Mutations in an antibody Fv directed at a putative acyl carrier protein

A lone tryptophan, set in a loop between two acidic residues, is the most distinctive feature of this site on a putative acyl carrier protein from Terriglobia. Nearby helices present further acidic residues alongside nonpolar side chains. All structures here are computed, and every verdict on binding comes from a prediction of the interface rather than a measurement.

Target sequence: MNTVNQEHILTDVLNLLKDLSRDWEYSGEITPDTLIFADLGFESIDAVILASFVQKHYGRPFPFPQLLAEIGQRDTKDLRISELVGFIHQHLNGAAAAGAHS

Starting Fv: VH: EVKLLESGGGLVKPGGSLKLSCTASGIAFSRSSMSWVRQIPEKRLEWVASINRKGKIKYPDSVAGRFTISRDNVRNILYLQMSSLRSEDTALYYCARGRYFHYWGQGTLVTVSS VL: DIVMTQAAFSNPVTLGTSASISCRSTKSLVTKLGMTNLYWYLQKPGQSPQLLIYQLLYRFSGVPNRFSSSGSGTDFTLRISRVEAEDVGVYYCAQSMNGLRTFGGGTKLEIK

Co-folded model of the target and the binder:
């Protein structure tokens, strides 16, 4: 169940990143290990759009400021697609347990 | 502060060639896409070339095959090689930084006239 | 190609009042995922263009909140509340569908 749910989230994220990267005609393969800033060339201005779109797509707020703060404390200040998927998955399940949807 | 400075404009005859340069300071040049946009005085802006940080390139049909964009990420220089120039290529050429054209230079004038 | 259309002049406005600048596209600028690839730029007299709004809704850093943008898939409006003298210039809309960039012809903001 959780593995299937993560696979759907991964598919959604890959489609979103492909759509955003299409303005750049990014031609590299996008995988779960792809780095959002280093590999895809996203800048902070793109992160605003990404966060807004994820929240609209799943119909709820996500704690992106907390994620950005955690990224900022890393040795390599970046995020893998698999980590973004995990973040979304965790907060979809946590929010569902709290009954946030209504 | 982001500063972009174009150079290399001038007078050239139809059929001729010219190479424009744009130097960048105050930004991480190698992490950003770069573009050329031109403006005929009192007329609309026209995008003419873009190059992303990995070297992928895009042109509109109006300049495809005649213009070549390139970048030197060591020296932080963007280039536009123009060939087979026509009178309609006369314009002020701006370089622009980022996928939304969020920083612009002051422009360098290209005049194509016999 | 997607053609972007603007009137060459806005209706003149009194300082401190609101202005609206319209832009139309020949095709929808909404992507399959609901992004709207519309941009607004201002060119003040003697200056280079500057970005005001990207992706229809987002103000670029340093742009005052009296600038806002709205629209449908083909009809777009830039609204300037409390117009100031420094807002004078030419406003361009632009689109970036499929990585192709085209600009409107520009609308000159006039103050009474």
């Amino acid at each position: 169940m959780n593995t299937v749910n993560q696979e759907h989230i991964l598919t959604d994220v890959l489609n979103l990143l492909k759509d955003l990267s299409r303005d750049w005609e990014y031609s590299g393969e996008i995988t779960p290990d792809t780095l959002i800033f280093a590999d895809l060339g996203f800048e902070s201005i793109d992160a605003v759009i990404l966060a807004s779109f994820v929240q609209k797509h799943y119909g709820r707020p996500f704690p992106f400021p907390q994620l950005l703060a955690e990224i900022g404390q890393r040795d390599t200040k970046d995020l893998r697609i698999s980590e973004l998927v995990g973040f979304i998955h965790q907060h979809l399940n946590g929010a569902a347990a709290a009954g946030a949807h209504s | 502060e982001v500063k972009l400075l174009e150079s290399g404009g001038g007078l050239v005859k139809p059929g001729g060639s010219l190479k424009l340069s744009c130097t960048a300071s105050g930004i991480a040049f190698s992490r950003s896409s770069m573009s050329w946009v031109r403006q005929i005085p009192e007329k609309r802006l026209e995008w003419v070339a873009s190059i992303n940080r990995k070297g992928k390139i895009k042109y509109p049909d109006s300049v495809a095959g005649r213009f070549t964009i390139s970048r030197d990420n060591v020296r932080n220089i963007l280039y536009l090689q123009m060939s087979s120039l026509r009178s309609e290529d006369t314009a002020l050429y701006y370089c622009a930084r980022g996928r939304y054209f969020h920083y612009w230079g002051q422009g360098t004038l290209v005049t194509v006239s016999s | 190609d997607i053609v972007m259309t603007q009137a060459a002049f806005s209706n003149p406005v009194t300082l401190g009042t609101s202005a609206s600048i319209s832009c139309r596209s020949t095709k929808s600028l909404v992507t399959k995922l609901g992004m709207t690839n519309l941009y607004w730029y201002l060119q003040k007299p003697g200056q280079s263009p500057q970005l005001l709004i990207y992706q229809l809704l987002y103000r670029f850093s340093g742009v005052p909140n009296r600038f806002s943008s709205s629209g449908s898939g083909t009809d777009f409006t830039l609204r300037i509340s409390r117009v100031e003298a420094e807002d004078v210039g030419v406003y361009y809309c632009a689109q970036s569908m499929n990585g192709l960039r085209t600009f409107g012809g520009g609308t000159k903001l006039e103050i009474k």

Numbering runs sequentially along each chain. Antibody residues are labelled heavy or light, and all others belong to the target. Each round makes one mutation in the template, the best design so far.

Round 1 changes heavy tyrosine 100 to arginine in CDR-H3 and is predicted to diminish binding. The tyrosine rests against target Ile45, Asp46 and Ile49 and hydrogen bonds to Asp46. Arginine keeps Ile45 and forms a salt bridge with Asp46, but gives up Ile49. Heavy Arg99 also loses its own bridge to Asp46, and light Tyr58 leaves Val48. The new charge probably just displaces an existing one, at a cost in packing.

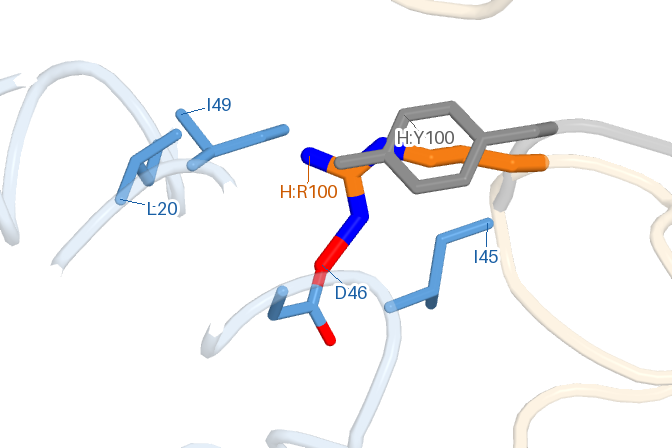
Heavy tyrosine 100 to arginine near Ile45, Asp46 and Ile49, with the old side chain gray, the new one orange and target residues blue. Dashes in these pictures mark polar contacts in a single prediction; the text counts only contacts that most of the models share.

In round 2, light leucine 33 to threonine in CDR-L1 is predicted to boost binding. Leucine touches target Asn15, Leu16, Asp19 and Phe53. Threonine retains only Asn15 and Asp19, but adds a hydrogen bond to Asp19, while heavy Arg99 gains one to the Leu20 backbone. A small hydroxyl side chain seems to suit the neighboring carboxylate better than a hydrocarbon does. Light Thr33 enters the template.

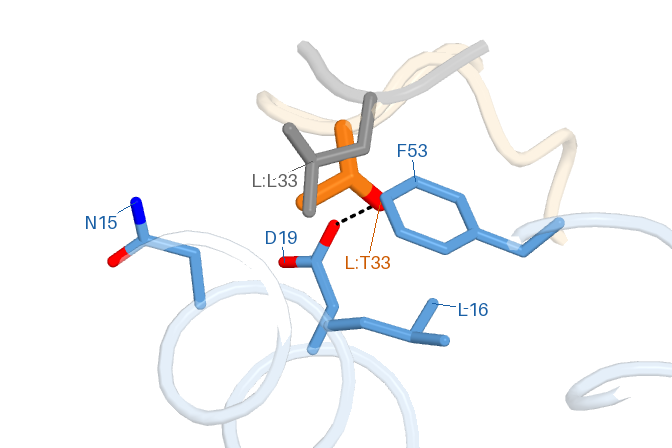
Light leucine 33 to threonine beside target Asn15, Leu16, Asp19 and Phe53.

Round 3, light serine 96 to tyrosine in CDR-L3, leaves predicted binding about the same. Serine only grazes target Arg22, whereas tyrosine lies against Trp24 and hydrogen bonds to it and Glu25. The extra contacts bring no evident benefit, and serine stays.

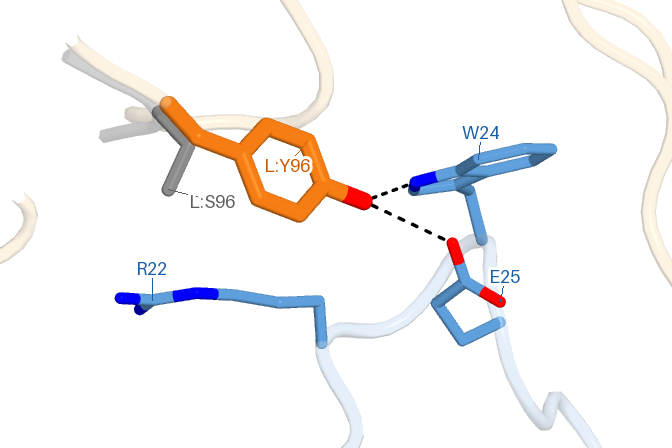
Light serine 96 to tyrosine near target Arg22, Trp24 and Glu25.

Heavy tyrosine 100 to histidine, in round 4, is predicted to be neutral. Histidine loses the packing against target Asp46 but preserves the hydrogen bond to it and the contact with Ile45. Together with round 1, this suggests that a ring able to hydrogen bond fits here better than a long, charged chain. Tyrosine is retained.

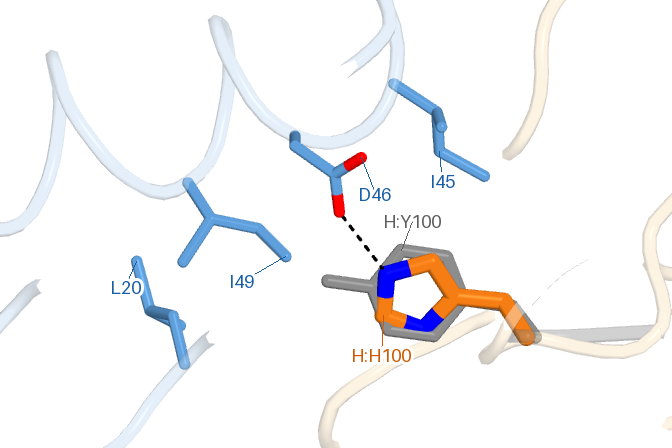
Heavy tyrosine 100 to histidine near target Ile45, Asp46 and Ile49.

Round 5 takes heavy arginine 53 to tyrosine in CDR-H2, with little effect on predicted binding. Arginine hydrogen bonds to the backbone of target Ala38, Asp39 and Leu40 and touches Gly41. Tyrosine bonds to the backbone from Asp39 through Gly41 and lies along that stretch, while light Thr33 picks up Leu16. The positive charge appears dispensable, though the template keeps it.

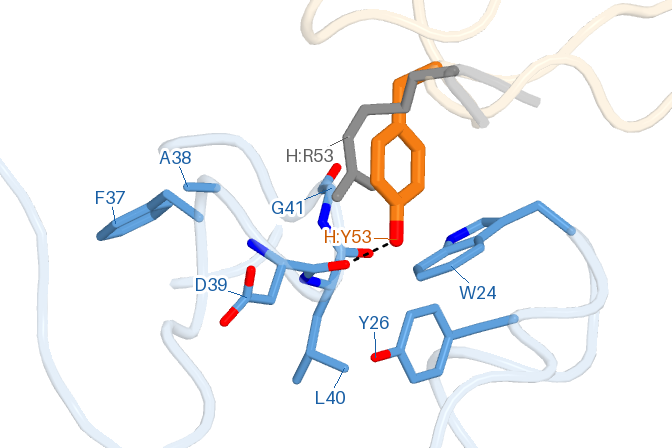
Heavy arginine 53 to tyrosine beside target Ala38, Asp39, Leu40 and Gly41.

Predicted binding also holds steady in round 6, with heavy serine 33 to asparagine in CDR-H1. Both residues contact target Trp24. The amide adds a hydrogen bond to Glu25, but heavy Ser32 loses one to Glu43, possibly offsetting the gain. The mutation is not adopted.

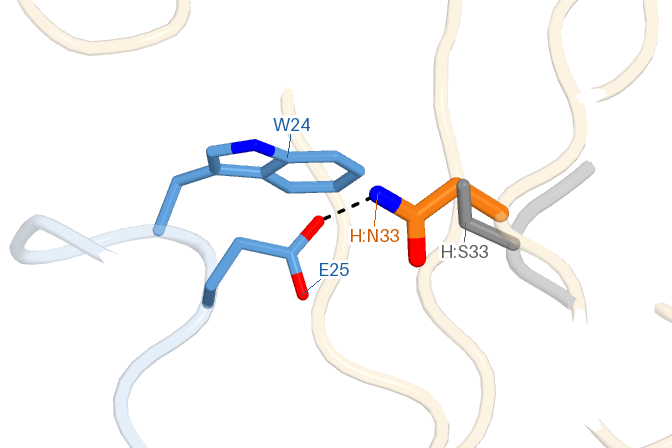
Heavy serine 33 to asparagine next to target Trp24 and Glu25.

Round 7 changes light tyrosine 54 to arginine, at a framework position, and is predicted to diminish binding sharply. Like tyrosine, arginine contacts target Ile45 and Ile49 and hydrogen bonds to the Ile45 backbone. It even adds a salt bridge to Asp46, although light Met35 loses Ile49. The contacts alone do not explain so large a drop; a flexible, charged chain may cover the isoleucines less well than an aromatic ring.

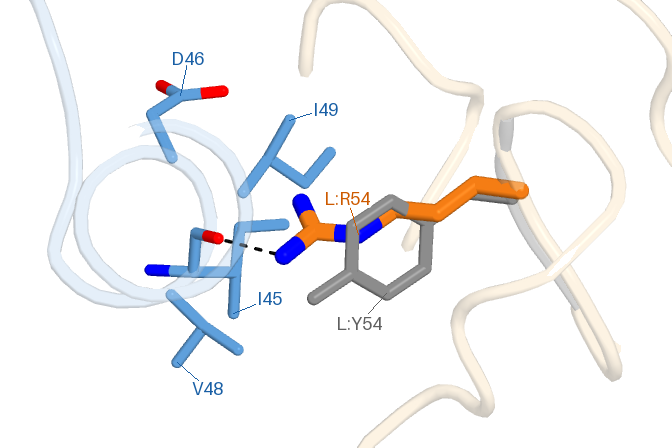
Light tyrosine 54 to arginine near target Ile45, Asp46 and Ile49.

In round 8, heavy arginine 53 to valine makes no appreciable difference to predicted binding. Valine touches target Gly41 but cannot replace the backbone hydrogen bonds, and heavy Arg99 loses its bond to Gly41. Heavy Lys54 forms a new salt bridge with Asp39, which may compensate. Arginine remains at this apparently tolerant position.

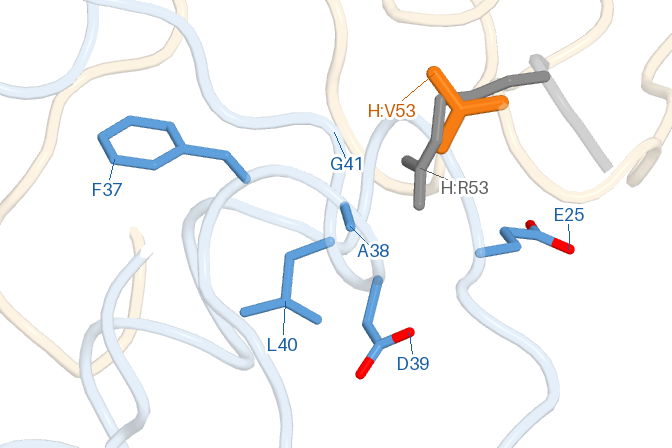
Heavy arginine 53 to valine beside target Ala38, Asp39, Leu40 and Gly41.

Round 9, heavy serine 33 to threonine, is predicted to leave binding essentially unchanged. Threonine keeps the contact with target Trp24 and, like asparagine, adds a hydrogen bond to Glu25. Since no other bond is lost this time, the Glu25 bond itself probably adds little. Serine is kept.

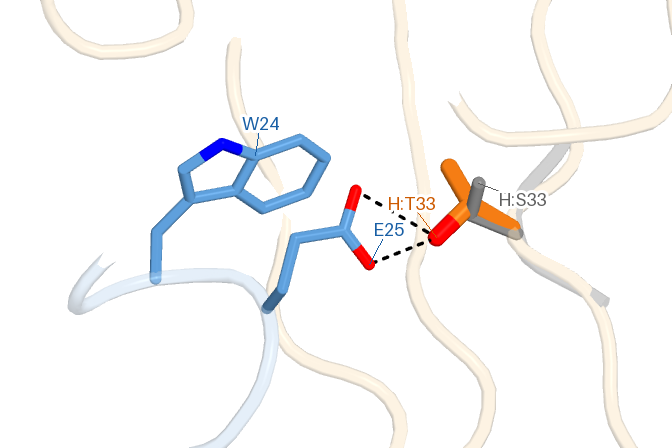
Heavy serine 33 to threonine next to target Trp24 and Glu25.

With heavy lysine 58 to valine in CDR-H2, round 10 yields much the same predicted binding. Lysine has no stable contact in this template, and valine only brushes target Trp24, so there is little to gain or lose. The template stands.

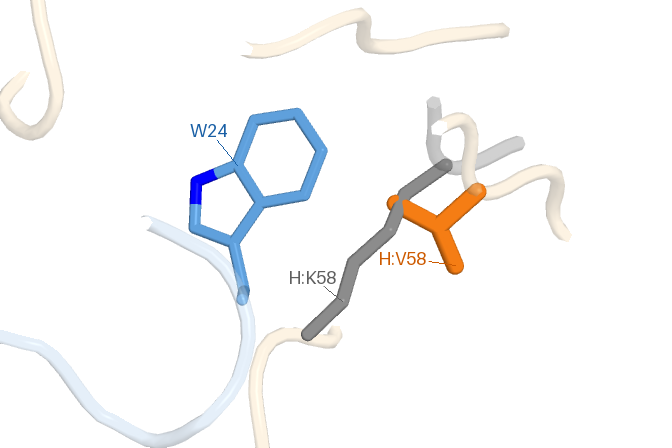
Heavy lysine 58 to valine near target Trp24.

Round 11 converts light tyrosine 39 to asparagine in CDR-L1 and is predicted to be neutral. Neither residue engages the target consistently. Heavy Arg99 loses its bond to the Gly41 backbone and heavy Tyr100 its packing against Asp46, apparently at little cost. Tyrosine stays.

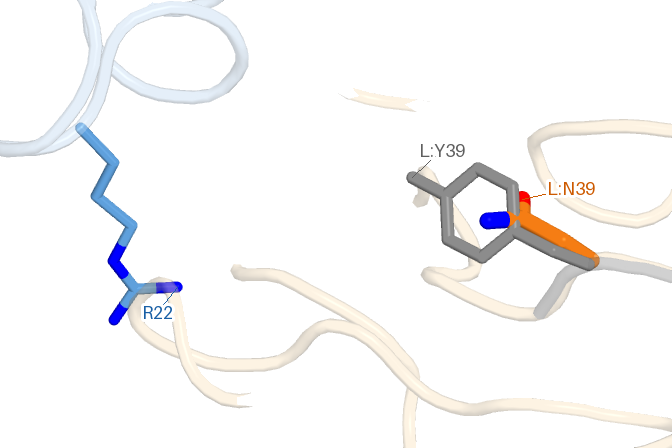
Light tyrosine 39 to asparagine, shown with target Arg22.

Light threonine 31 to histidine, the CDR-L1 mutation of round 12, is predicted to diminish binding. Histidine still touches target Asp19 but trades threonine's hydrogen bond to it for one to Arg22. Heavy Arg99 gains contact with Glu25, and heavy Tyr100 loses packing against Asp46. As in round 2, a compact hydroxyl partner for Asp19 appears preferable, and threonine is retained.

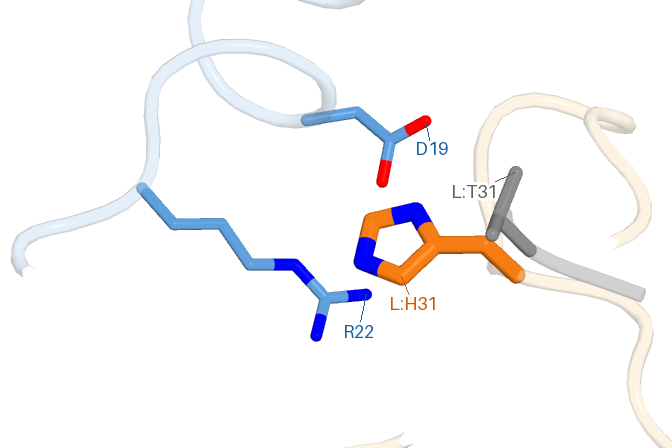
Light threonine 31 to histidine near target Asp19 and Arg22.

Round 13 changes light asparagine 37 to tryptophan, also in CDR-L1, and is predicted to boost binding. Asparagine makes no lasting contact, whereas the indole reaches target Leu20, Arg22 and Asp23, and light Met35 comes against Asp19. The broad ring probably fills previously unused space. Light Trp37 is carried forward.

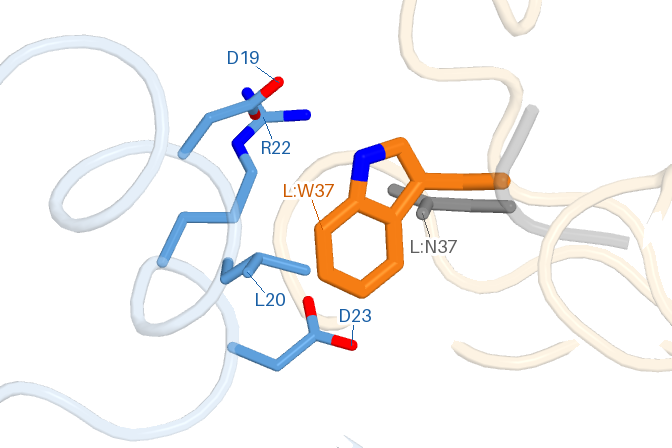
Light asparagine 37 to tryptophan beside target Asp19, Leu20, Arg22 and Asp23.

In round 14, light asparagine 98 to valine in CDR-L3 has little predicted effect. Both residues merely skim target Arg22, suggesting a peripheral position. Heavy Lys56 gains a hydrogen bond to the Asp23 backbone, while light Met35 loses Ile49. Valine is not adopted.

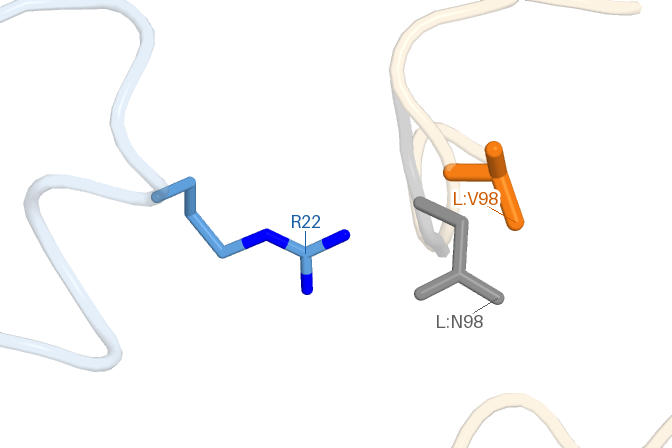
Light asparagine 98 to valine near target Arg22.

Round 15, light serine 96 to glycine, keeps predicted binding about level. Serine's faint contact with target Asp23 disappears, as do the bond from heavy Ser32 to Glu43 and the contact of light Met35 with Asp19. With tyrosine also neutral on an earlier template, side-chain size seems unimportant here. Serine remains.

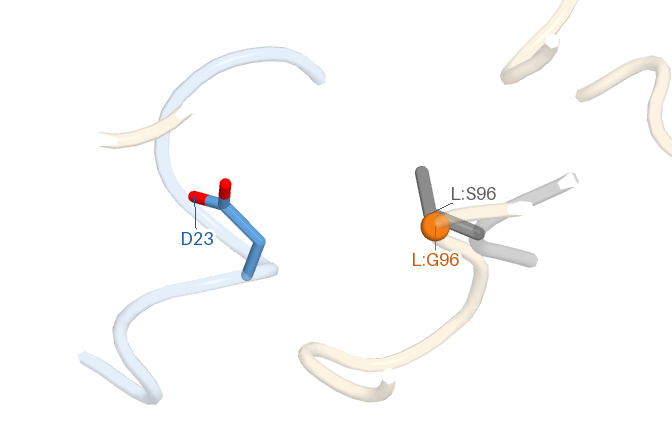
Light serine 96 to glycine near target Asp23.

In round 16, light tyrosine 58 to methionine in CDR-L2 is predicted to boost binding. Tyrosine contacts target Ile49 and Ser52 and hydrogen bonds to Ser52; methionine gives up that bond and settles against Val48 and Ser52. Heavy Ser33, Lys56 and Arg99 gain hydrogen bonds to Trp24, the Asp23 backbone and the Ser21 backbone, respectively. Meanwhile heavy Arg99 leaves Phe42, light Met35 leaves Ile49, and light Tyr54 loses its bond to Ile45. The slimmer side chain may let the Fv sit more closely against the tryptophan loop. Light Met58 joins the template.

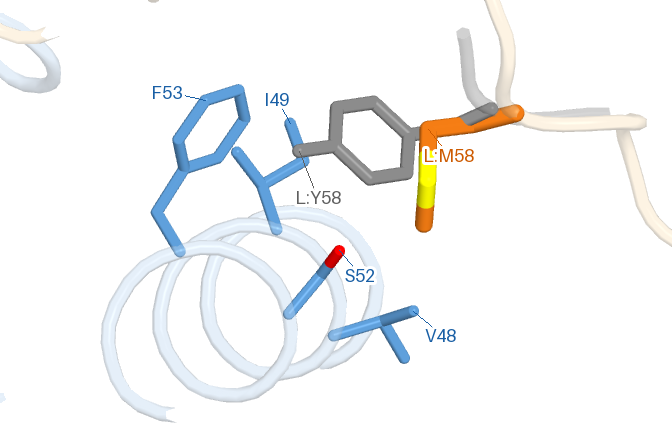
Light tyrosine 58 to methionine beside target Val48, Ile49 and Ser52.

Round 17, heavy arginine 99 to glutamate in CDR-H3, is predicted to diminish binding severely. Arginine forms a salt bridge with target Asp46, hydrogen bonds to the Leu20 and Ser21 backbone, and touches Ser21 and Glu25. The glutamate variant cannot be placed reliably, so its contacts are unknown. It presumably forfeits these bonds and is repelled by Asp46 and Glu25. Arginine stays.

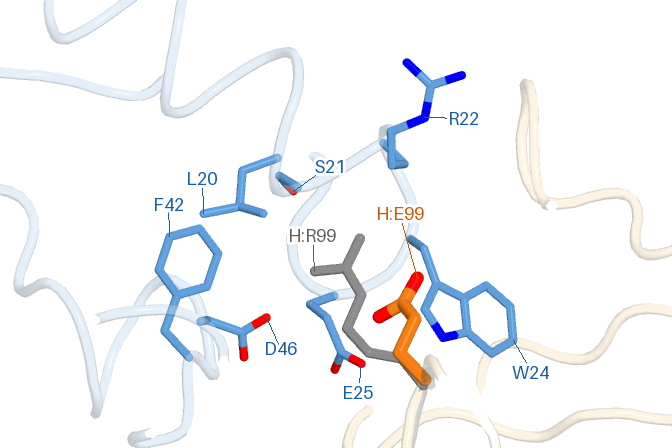
Heavy arginine 99 to glutamate, laid onto the template's pose near target Leu20, Ser21, Glu25 and Asp46.

The best design overall carries three light-chain mutations: leucine 33 to threonine, asparagine 37 to tryptophan and tyrosine 58 to methionine. It is predicted to bind far better than the starting Fv, with a confidently modelled interface.

Final Fv: VH: EVKLLESGGGLVKPGGSLKLSCTASGIAFSRSSMSWVRQIPEKRLEWVASINRKGKIKYPDSVAGRFTISRDNVRNILYLQMSSLRSEDTALYYCARGRYFHYWGQGTLVTVSS VL: DIVMTQAAFSNPVTLGTSASISCRSTKSLVTKTGMTWLYWYLQKPGQSPQLLIYQLLMRFSGVPNRFSSSGSGTDFTLRISRVEAEDVGVYYCAQSMNGLRTFGGGTKLEIK

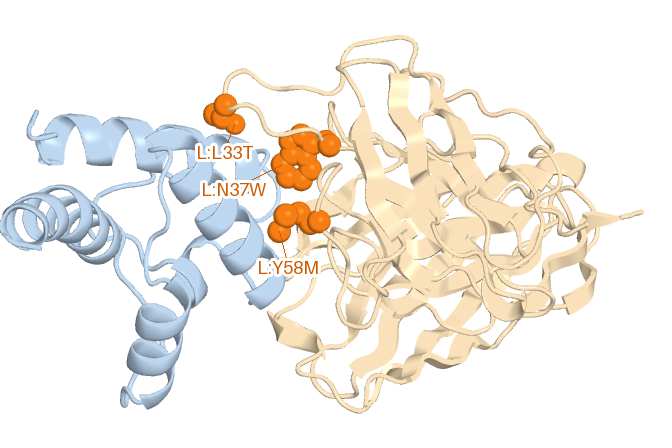
The final complex, with the target pale blue, the Fv pale orange and the side chains that differ from the start as orange spheres.

The predictions favor arginine at heavy 99, pairing with target Asp46 and bonding to the nearby loop backbone. Around Ile45, they favor rings: tyrosine at light 54, and tyrosine or histidine at heavy 100. Asp19 is best served by threonines at light 31 and 33, the Leu20 and Arg22 surface by tryptophan at light 37, and Val48 and Ser52 by methionine at light 58. Heavy CDR-H1 and CDR-H2 surround Trp24, but the substitutions tried there are neutral, as are those in CDR-L3. The predictions argue against an acid at heavy 99, histidine at light 31, and arginine in place of the rings over the isoleucines, even when it adds a salt bridge to this acidic target.